Antibody Fv variants against the PKD domain of human polycystin-1

The binder covers several β-strands of this polycystin-1 PKD domain and their neighbouring loops. The surface offers two adjacent glutamates, leucine and tryptophan side chains, a polar stretch of serine, threonine and histidine, and exposed backbone.

Target sequence: GWLMVAASPNPAAVNTSVTLSAELAGGSGVVYTWSLEEGLSWETSEPFTTHSFPTPGLHLVTMTAGNPLGSANATVEVDVQVPVSGL

Starting Fv: VH: QVQLVQSGAEVKKPGSSVKVSCKASGYTSTYLVISWVRQAPGQGLEYLGYIELEYGHKNYNDKFKGRVTITADKSTSTAYMELSSLRSEDTAVYYCARTSSTYETGGIDVWGQGTMVTVSS VL: DVVMTQSPLSLPVTLGQPASISCRSSQSLVYPNGTTLLYWFQQRPGQSPRRLIYKVSNRDSGVPDRFSGSGSGTDFTLKISRVEAEDVGVYYCMQSLTSPVTFGQGTKLEIK

All structures are predictions, and each outcome is computed from the modelled interface rather than measured. Numbering is sequential along each chain and follows no antibody scheme. Substitutions are always in the binder, and the residues they contact are the target's. Each step is compared with the reference, the best design up to that point.

1. Heavy-chain H57N/T102D/Y103K is combined with light-chain N33S. Beforehand, H57 meets target W42 and the T50 backbone, T102 meets E37 and E38, Y103 lies along T55 and G57 to H59, and N33 grazes E37. The predicted gain is large, and this variant becomes the reference. N57 adds a hydrogen bond to W42, S33 bonds to E37, D102 rests on T55, and K103 lies against E38 and G57 to H59. Better polar pairing may explain the gain, but no single substitution can be credited.

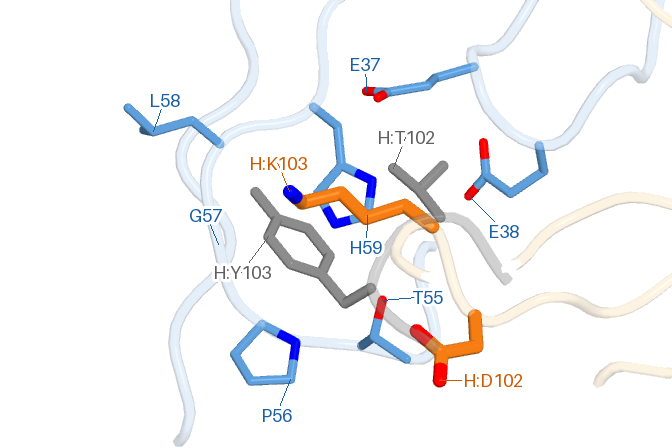
Heavy-chain Y103K/T102D near target E37, E38 and T55 to H59, with old side chains gray, new ones orange and target residues blue. Here and below, any dashes link polar atoms that lie close in one sampled model; only those that persist from model to model count as bonds in the text.

2. Light-chain Y31R replaces a CDR-L1 tyrosine that lies against target S35 to E37 and L60 and hydrogen-bonds to the backbone of S35, L60 and T62. Predicted binding is weaker. Arginine reaches only L36 and E37, suggesting that a positive charge near glutamate cannot replace a ring bridging the strands.

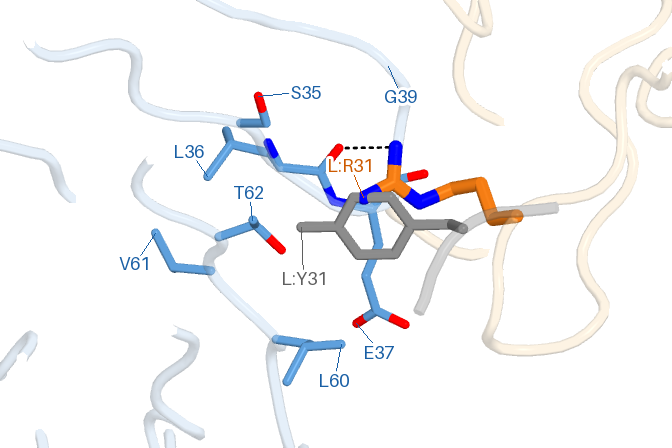
Light-chain Y31R near target S35 to E37 and L60 to T62.

3. Heavy-chain S101E/D102T/K103D joins light-chain Y31R. In CDR-H3, S101 touches target P54, D102 touches T55, and K103 spans E38 and G57 to H59, while the tyrosine bridges the strands. The variant ranks worse. R31 forms a salt bridge with E37, but E101 sits close to the like-charged E38 and D103 makes little contact. Repulsion and the missing tyrosine may both contribute.

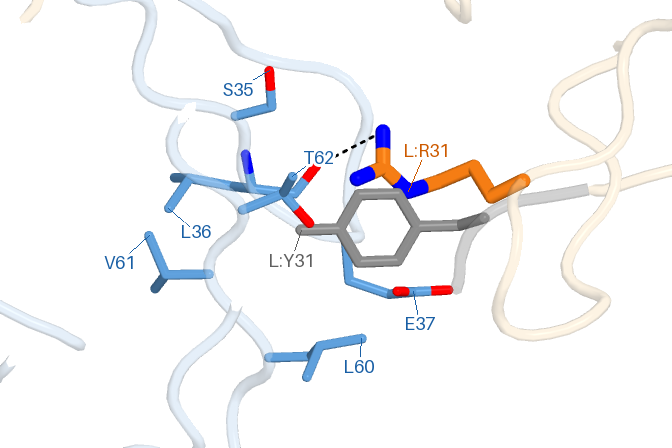
Light-chain Y31R with target S35, L36, E37 and L60 to T62.

4. Heavy-chain V33M/Y55L/N57M/T99F alters V33 and T99, both on target L40, along with Y55 on T50 to S52 and N57, bonded to W42 and T50. The modelled interface deteriorates sharply. M33 and F99 still meet L40, but L55 keeps only T50 and M57 makes no hydrogen bonds. Nonpolar contact seems a poor exchange for those bonds.

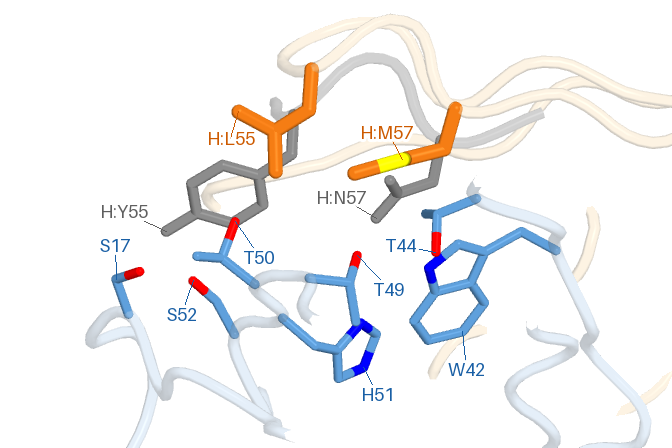
Heavy-chain N57M/Y55L near target W42, T44 and T49 to S52.

5. Heavy-chain S101L enlarges a CDR-H3 residue that touches target P54. Predicted affinity increases, and the substitution is carried forward. Leucine keeps P54 and reaches E38 and L40, probably covering nonpolar surface that serine leaves open.

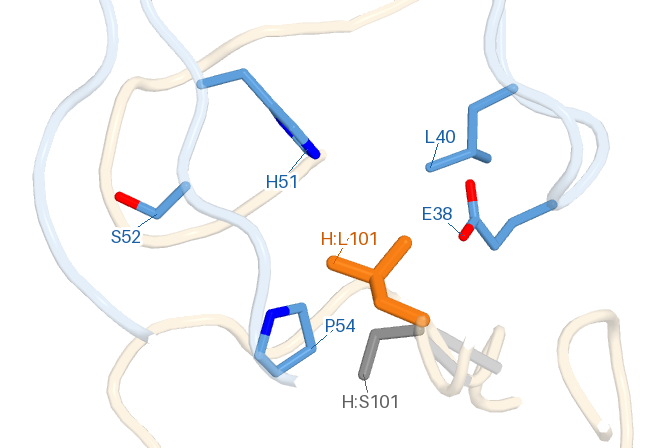
Heavy-chain S101L among target E38, L40, H51 and P54.

6. Light-chain Y31H puts a smaller ring where tyrosine bonds to target S35, L60 and T62. The result is a predicted loss. Histidine still touches E37 and L60 but makes none of those hydrogen bonds, likely because it lacks the reach of the phenolic hydroxyl.

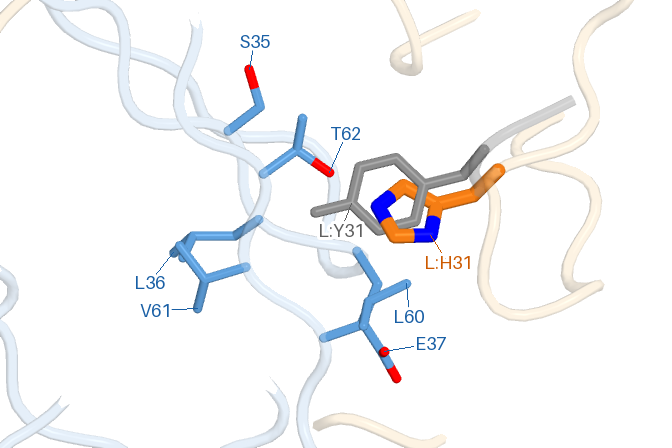
Light-chain Y31H beside target S35 to E37 and L60 to T62.

7. Heavy-chain K103G removes a lysine that runs along target G57 to H59 and bonds to T55 and the L58 backbone. This design ranks worse. Glycine only brushes E38 and T55, so side-chain coverage here appears to matter, although added loop flexibility could also play a part.

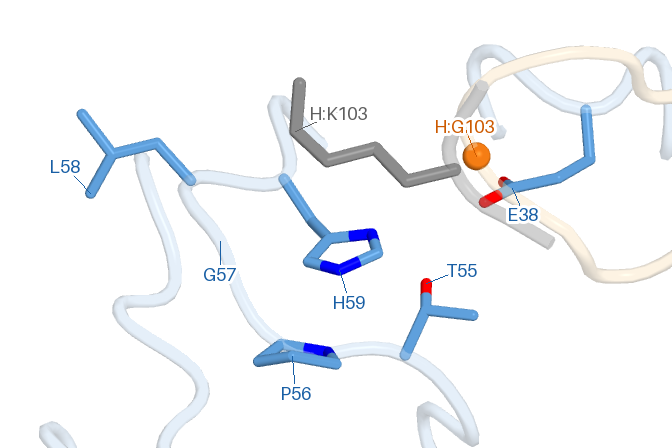
Heavy-chain K103G near target E38 and T55 to H59.

8. Heavy-chain Y55E replaces a CDR-H2 ring that covers target S17 and T50 to S52 and bonds to S52. Predicted binding is about the same, so the reference keeps tyrosine. Glutamate stays against T50 to S52 and hydrogen-bonds to S17, T50 and S52, which plausibly offsets the lost ring on this hydroxyl-rich patch.

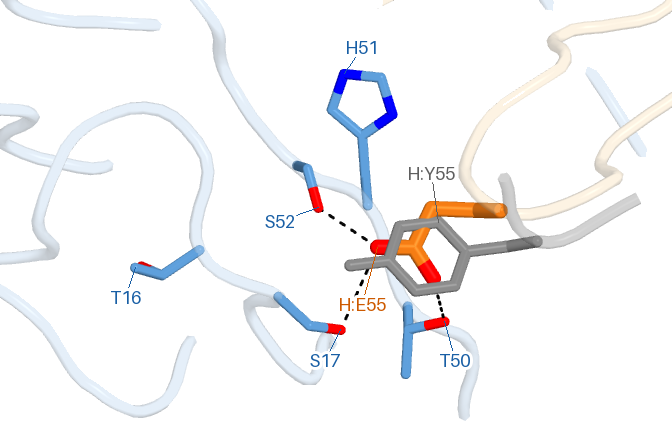
Heavy-chain Y55E facing target S17 and T50 to S52.

9. Heavy-chain N57M changes only the CDR-H2 asparagine bonded to target W42 and the T50 backbone. Predicted affinity decreases greatly. Methionine remains against W42 but forms neither bond, pointing to the polar amide as the valuable feature.

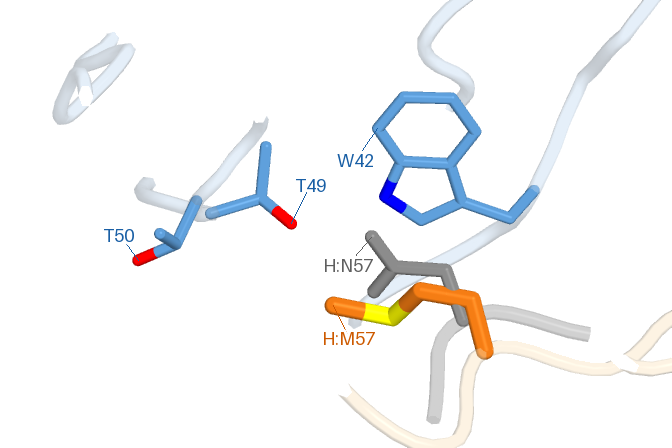
Heavy-chain N57M with target W42, T49 and T50.

10. Heavy-chain K58I alters a CDR-H2 lysine that scarcely reaches target W42. The ranking is essentially unchanged, and the reference stands. Isoleucine merely skims W42 and E43, as fits a peripheral position.

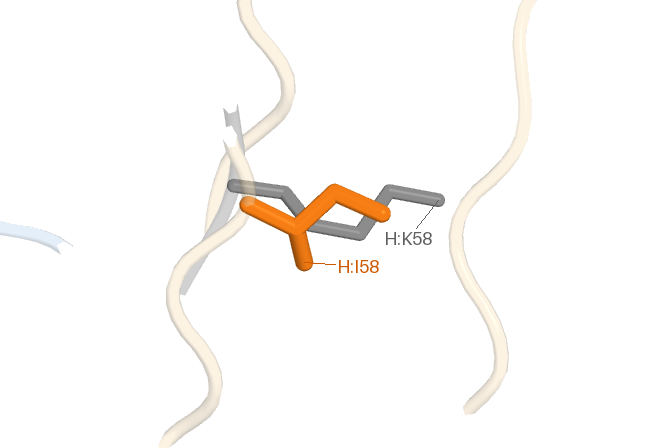
Heavy-chain K58I, with no target residue close enough to draw.

11. Heavy-chain V33W/Y50N/N57K/S100R spans the heavy-chain CDRs. V33 and Y50 sit on target L40, Y50 also holds S41, N57 bonds to W42 and T50, and S100 grazes E38. Predicted binding weakens. W33 touches L40 and W42, N50 keeps only the S41 backbone bond, and R100 stays marginal. K57 bonds to T50 and H51 but not W42. The lost ring contact and W42 bond are possible causes.

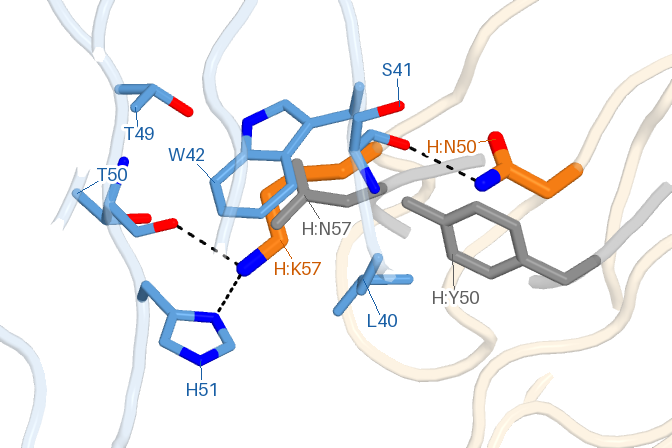
Heavy-chain N57K/Y50N near target L40 to W42 and T49 to H51.

12. Heavy-chain V33A/Y55P/K103I comes with light-chain S96G. V33 touches target L40, Y55 covers S17 and T50 to S52, K103 follows G57 to H59, and S96 meets G39. The modelled interface deteriorates. A33, P55 and G96 hardly reach the target, while I103 keeps its coverage without lysine's hydrogen bonds. The cost may be spread across these sites.

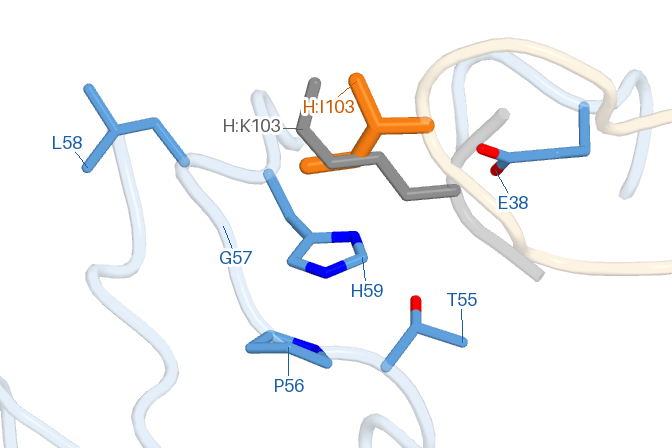
Heavy-chain K103I beside target E38 and T55 to H59.

13. Heavy-chain Y31T/Y50L/D102Y/K103Y replaces Y31 on target N15 and S52, Y50 on L40 and S41, D102 on T55, and K103 on G57 to H59. A predicted loss follows. Y102 gains broad contact, including E37, H51 and F53, T31 bonds to S52, and Y103 bonds to L58 and H59, but L50 almost loses touch. The binder also shifts on the target, which obscures the cause.

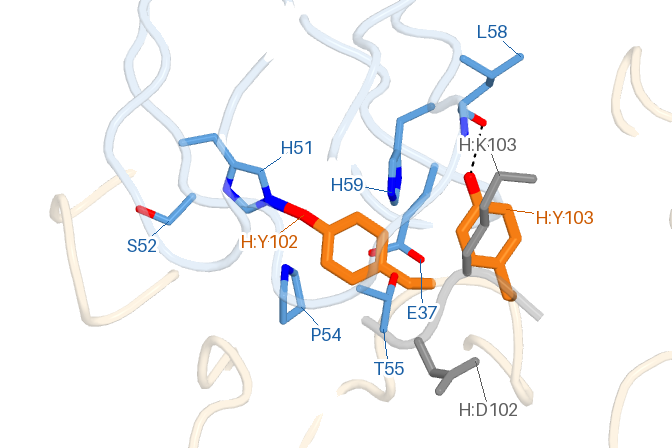
Heavy-chain K103Y/D102Y near target E37, H51, P54, L58 and H59.

14. Heavy-chain V33E/N59M/K103M is paired with light-chain Y31I. The old residues contact, respectively, target L40, the S41 backbone, G57 to H59, and the strands carrying S35 and L60. The variant ranks far worse. Its placement is too uncertain for new contacts to be read. A charge beside L40 and the removal of hydrogen-bonding groups are only tentative explanations.

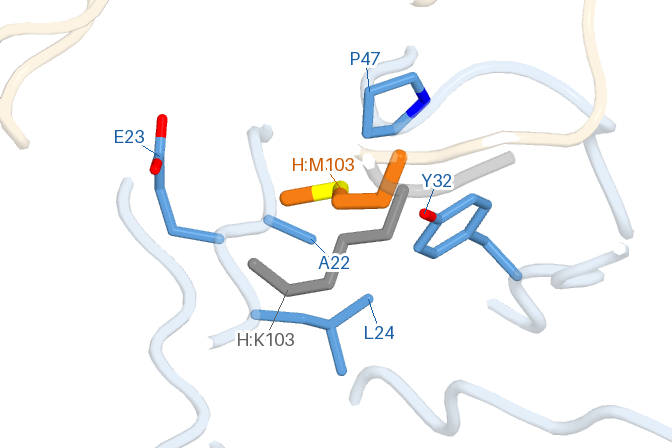
Heavy-chain K103M, with the old binder laid onto the new pose, near target A22 to L24, Y32 and P47.

15. Heavy-chain Y55P, now alone, replaces the ring over target S17 and T50 to S52. Predicted affinity decreases. Proline retains only a faint contact with T50. Unlike tyrosine or glutamate, it offers neither reach nor a polar tip, which probably accounts for the difference.

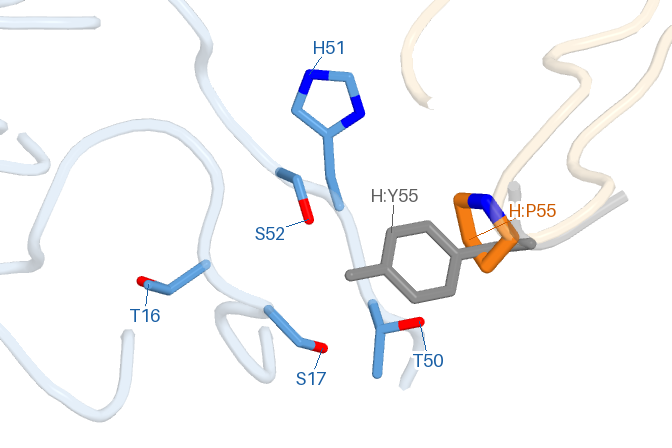
Heavy-chain Y55P near target S17 and T50 to S52.

16. Heavy-chain Y31N shortens a CDR-H1 residue that touches target N15 and S52 and bonds to the N15 backbone. The modelled interface improves, making this the reference. Asparagine gives up N15 and hydrogen-bonds to both the backbone and side chain of S52, while heavy-chain E52 gains a bond to target H51. A compact amide seems to suit this polar spot.

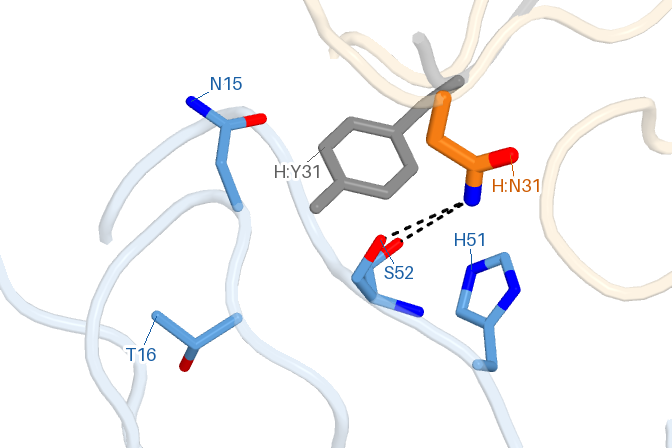
Heavy-chain Y31N with target N15, T16, H51 and S52.

17. Heavy-chain Y50M/Y55E/N57L/D102R alters Y50 on target L40 and S41, Y55 on S17 and T50 to S52, N57 on W42, T49 and T50, and D102 on T55. Predicted binding is much weaker. M50 and L57 keep nonpolar contact without hydrogen bonds, E55 bonds only to T50, and R102 makes little contact. The loss of bonding at position 57 echoes step 9, though its share is not isolated.

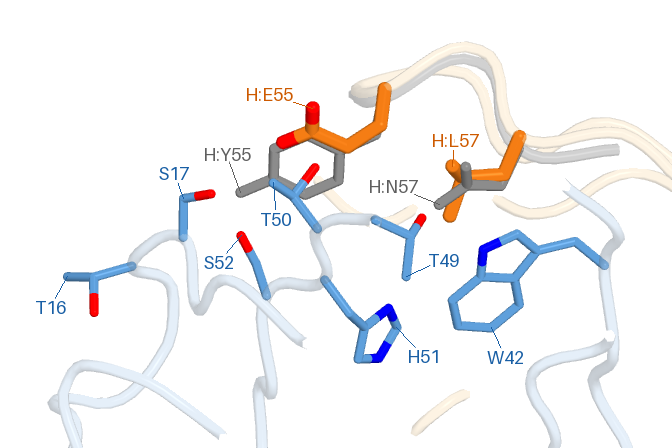
Heavy-chain Y55E/N57L near target S17, W42 and T49 to S52.

18. Heavy-chain N57Y puts a ring in place of the amide bonded to target W42, T49 and the T50 backbone. It ranks worse. Tyrosine keeps the T49 and T50 bonds and lies against W42 without bonding to it. Heavy-chain N31 and E52 also lose bonds, so its bulk may disturb the neighbouring fit.

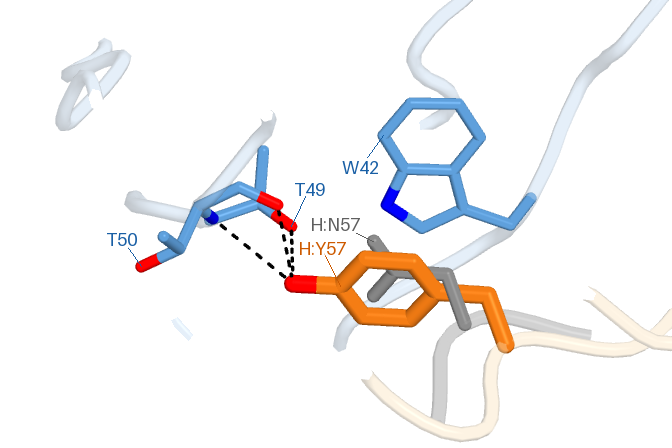
Heavy-chain N57Y with target W42, T49 and T50.

The best design is the variant from step 16, which ranks far better than the start. It carries heavy-chain Y31N/H57N/S101L/T102D/Y103K and light-chain N33S.

Final Fv: VH: QVQLVQSGAEVKKPGSSVKVSCKASGYTSTNLVISWVRQAPGQGLEYLGYIELEYGNKNYNDKFKGRVTITADKSTSTAYMELSSLRSEDTAVYYCARTSLDKETGGIDVWGQGTMVTVSS VL: DVVMTQSPLSLPVTLGQPASISCRSSQSLVYPSGTTLLYWFQQRPGQSPRRLIYKVSNRDSGVPDRFSGSGSGTDFTLKISRVEAEDVGVYYCMQSLTSPVTFGQGTKLEIK

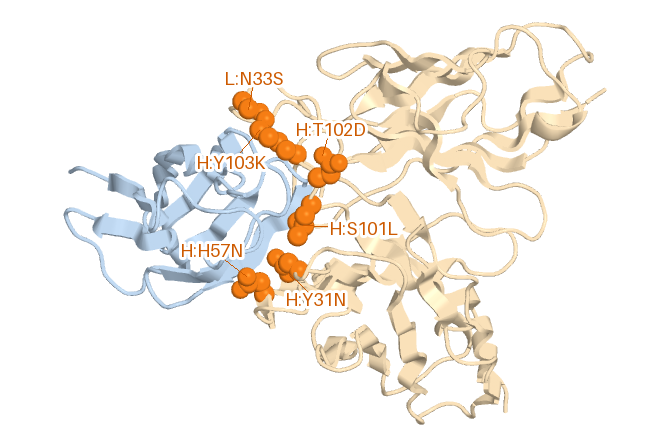
The whole final complex, with the target pale blue, the binder pale orange and side chains that differ from the start as orange spheres.

Against this target, the predictions favor well-placed hydrogen bonds around a modest nonpolar patch. Heavy-chain 57 prefers asparagine, bonded to target W42, T49 and T50. Light-chain 31 prefers tyrosine, bridging from target S35 to L60 and T62, whereas heavy-chain 31 does better with asparagine against target S52. Leucine outranks serine at heavy-chain 101, beside target P54 and H51. Heavy-chain 103 benefits from a long side chain such as lysine along target G57 to H59, and heavy-chain 55 accepts tyrosine or glutamate across target T50 to S52.

The best model also places heavy-chain V33, Y50 and T99 on target L40 and surrounds target E37 with light-chain S33, T35 and K55, though none of these is tested alone. The predictions most clearly disfavor a nonpolar side chain at heavy-chain 57. They also disfavor proline at heavy-chain 55, glycine at heavy-chain 103, and arginine or histidine at light-chain 31.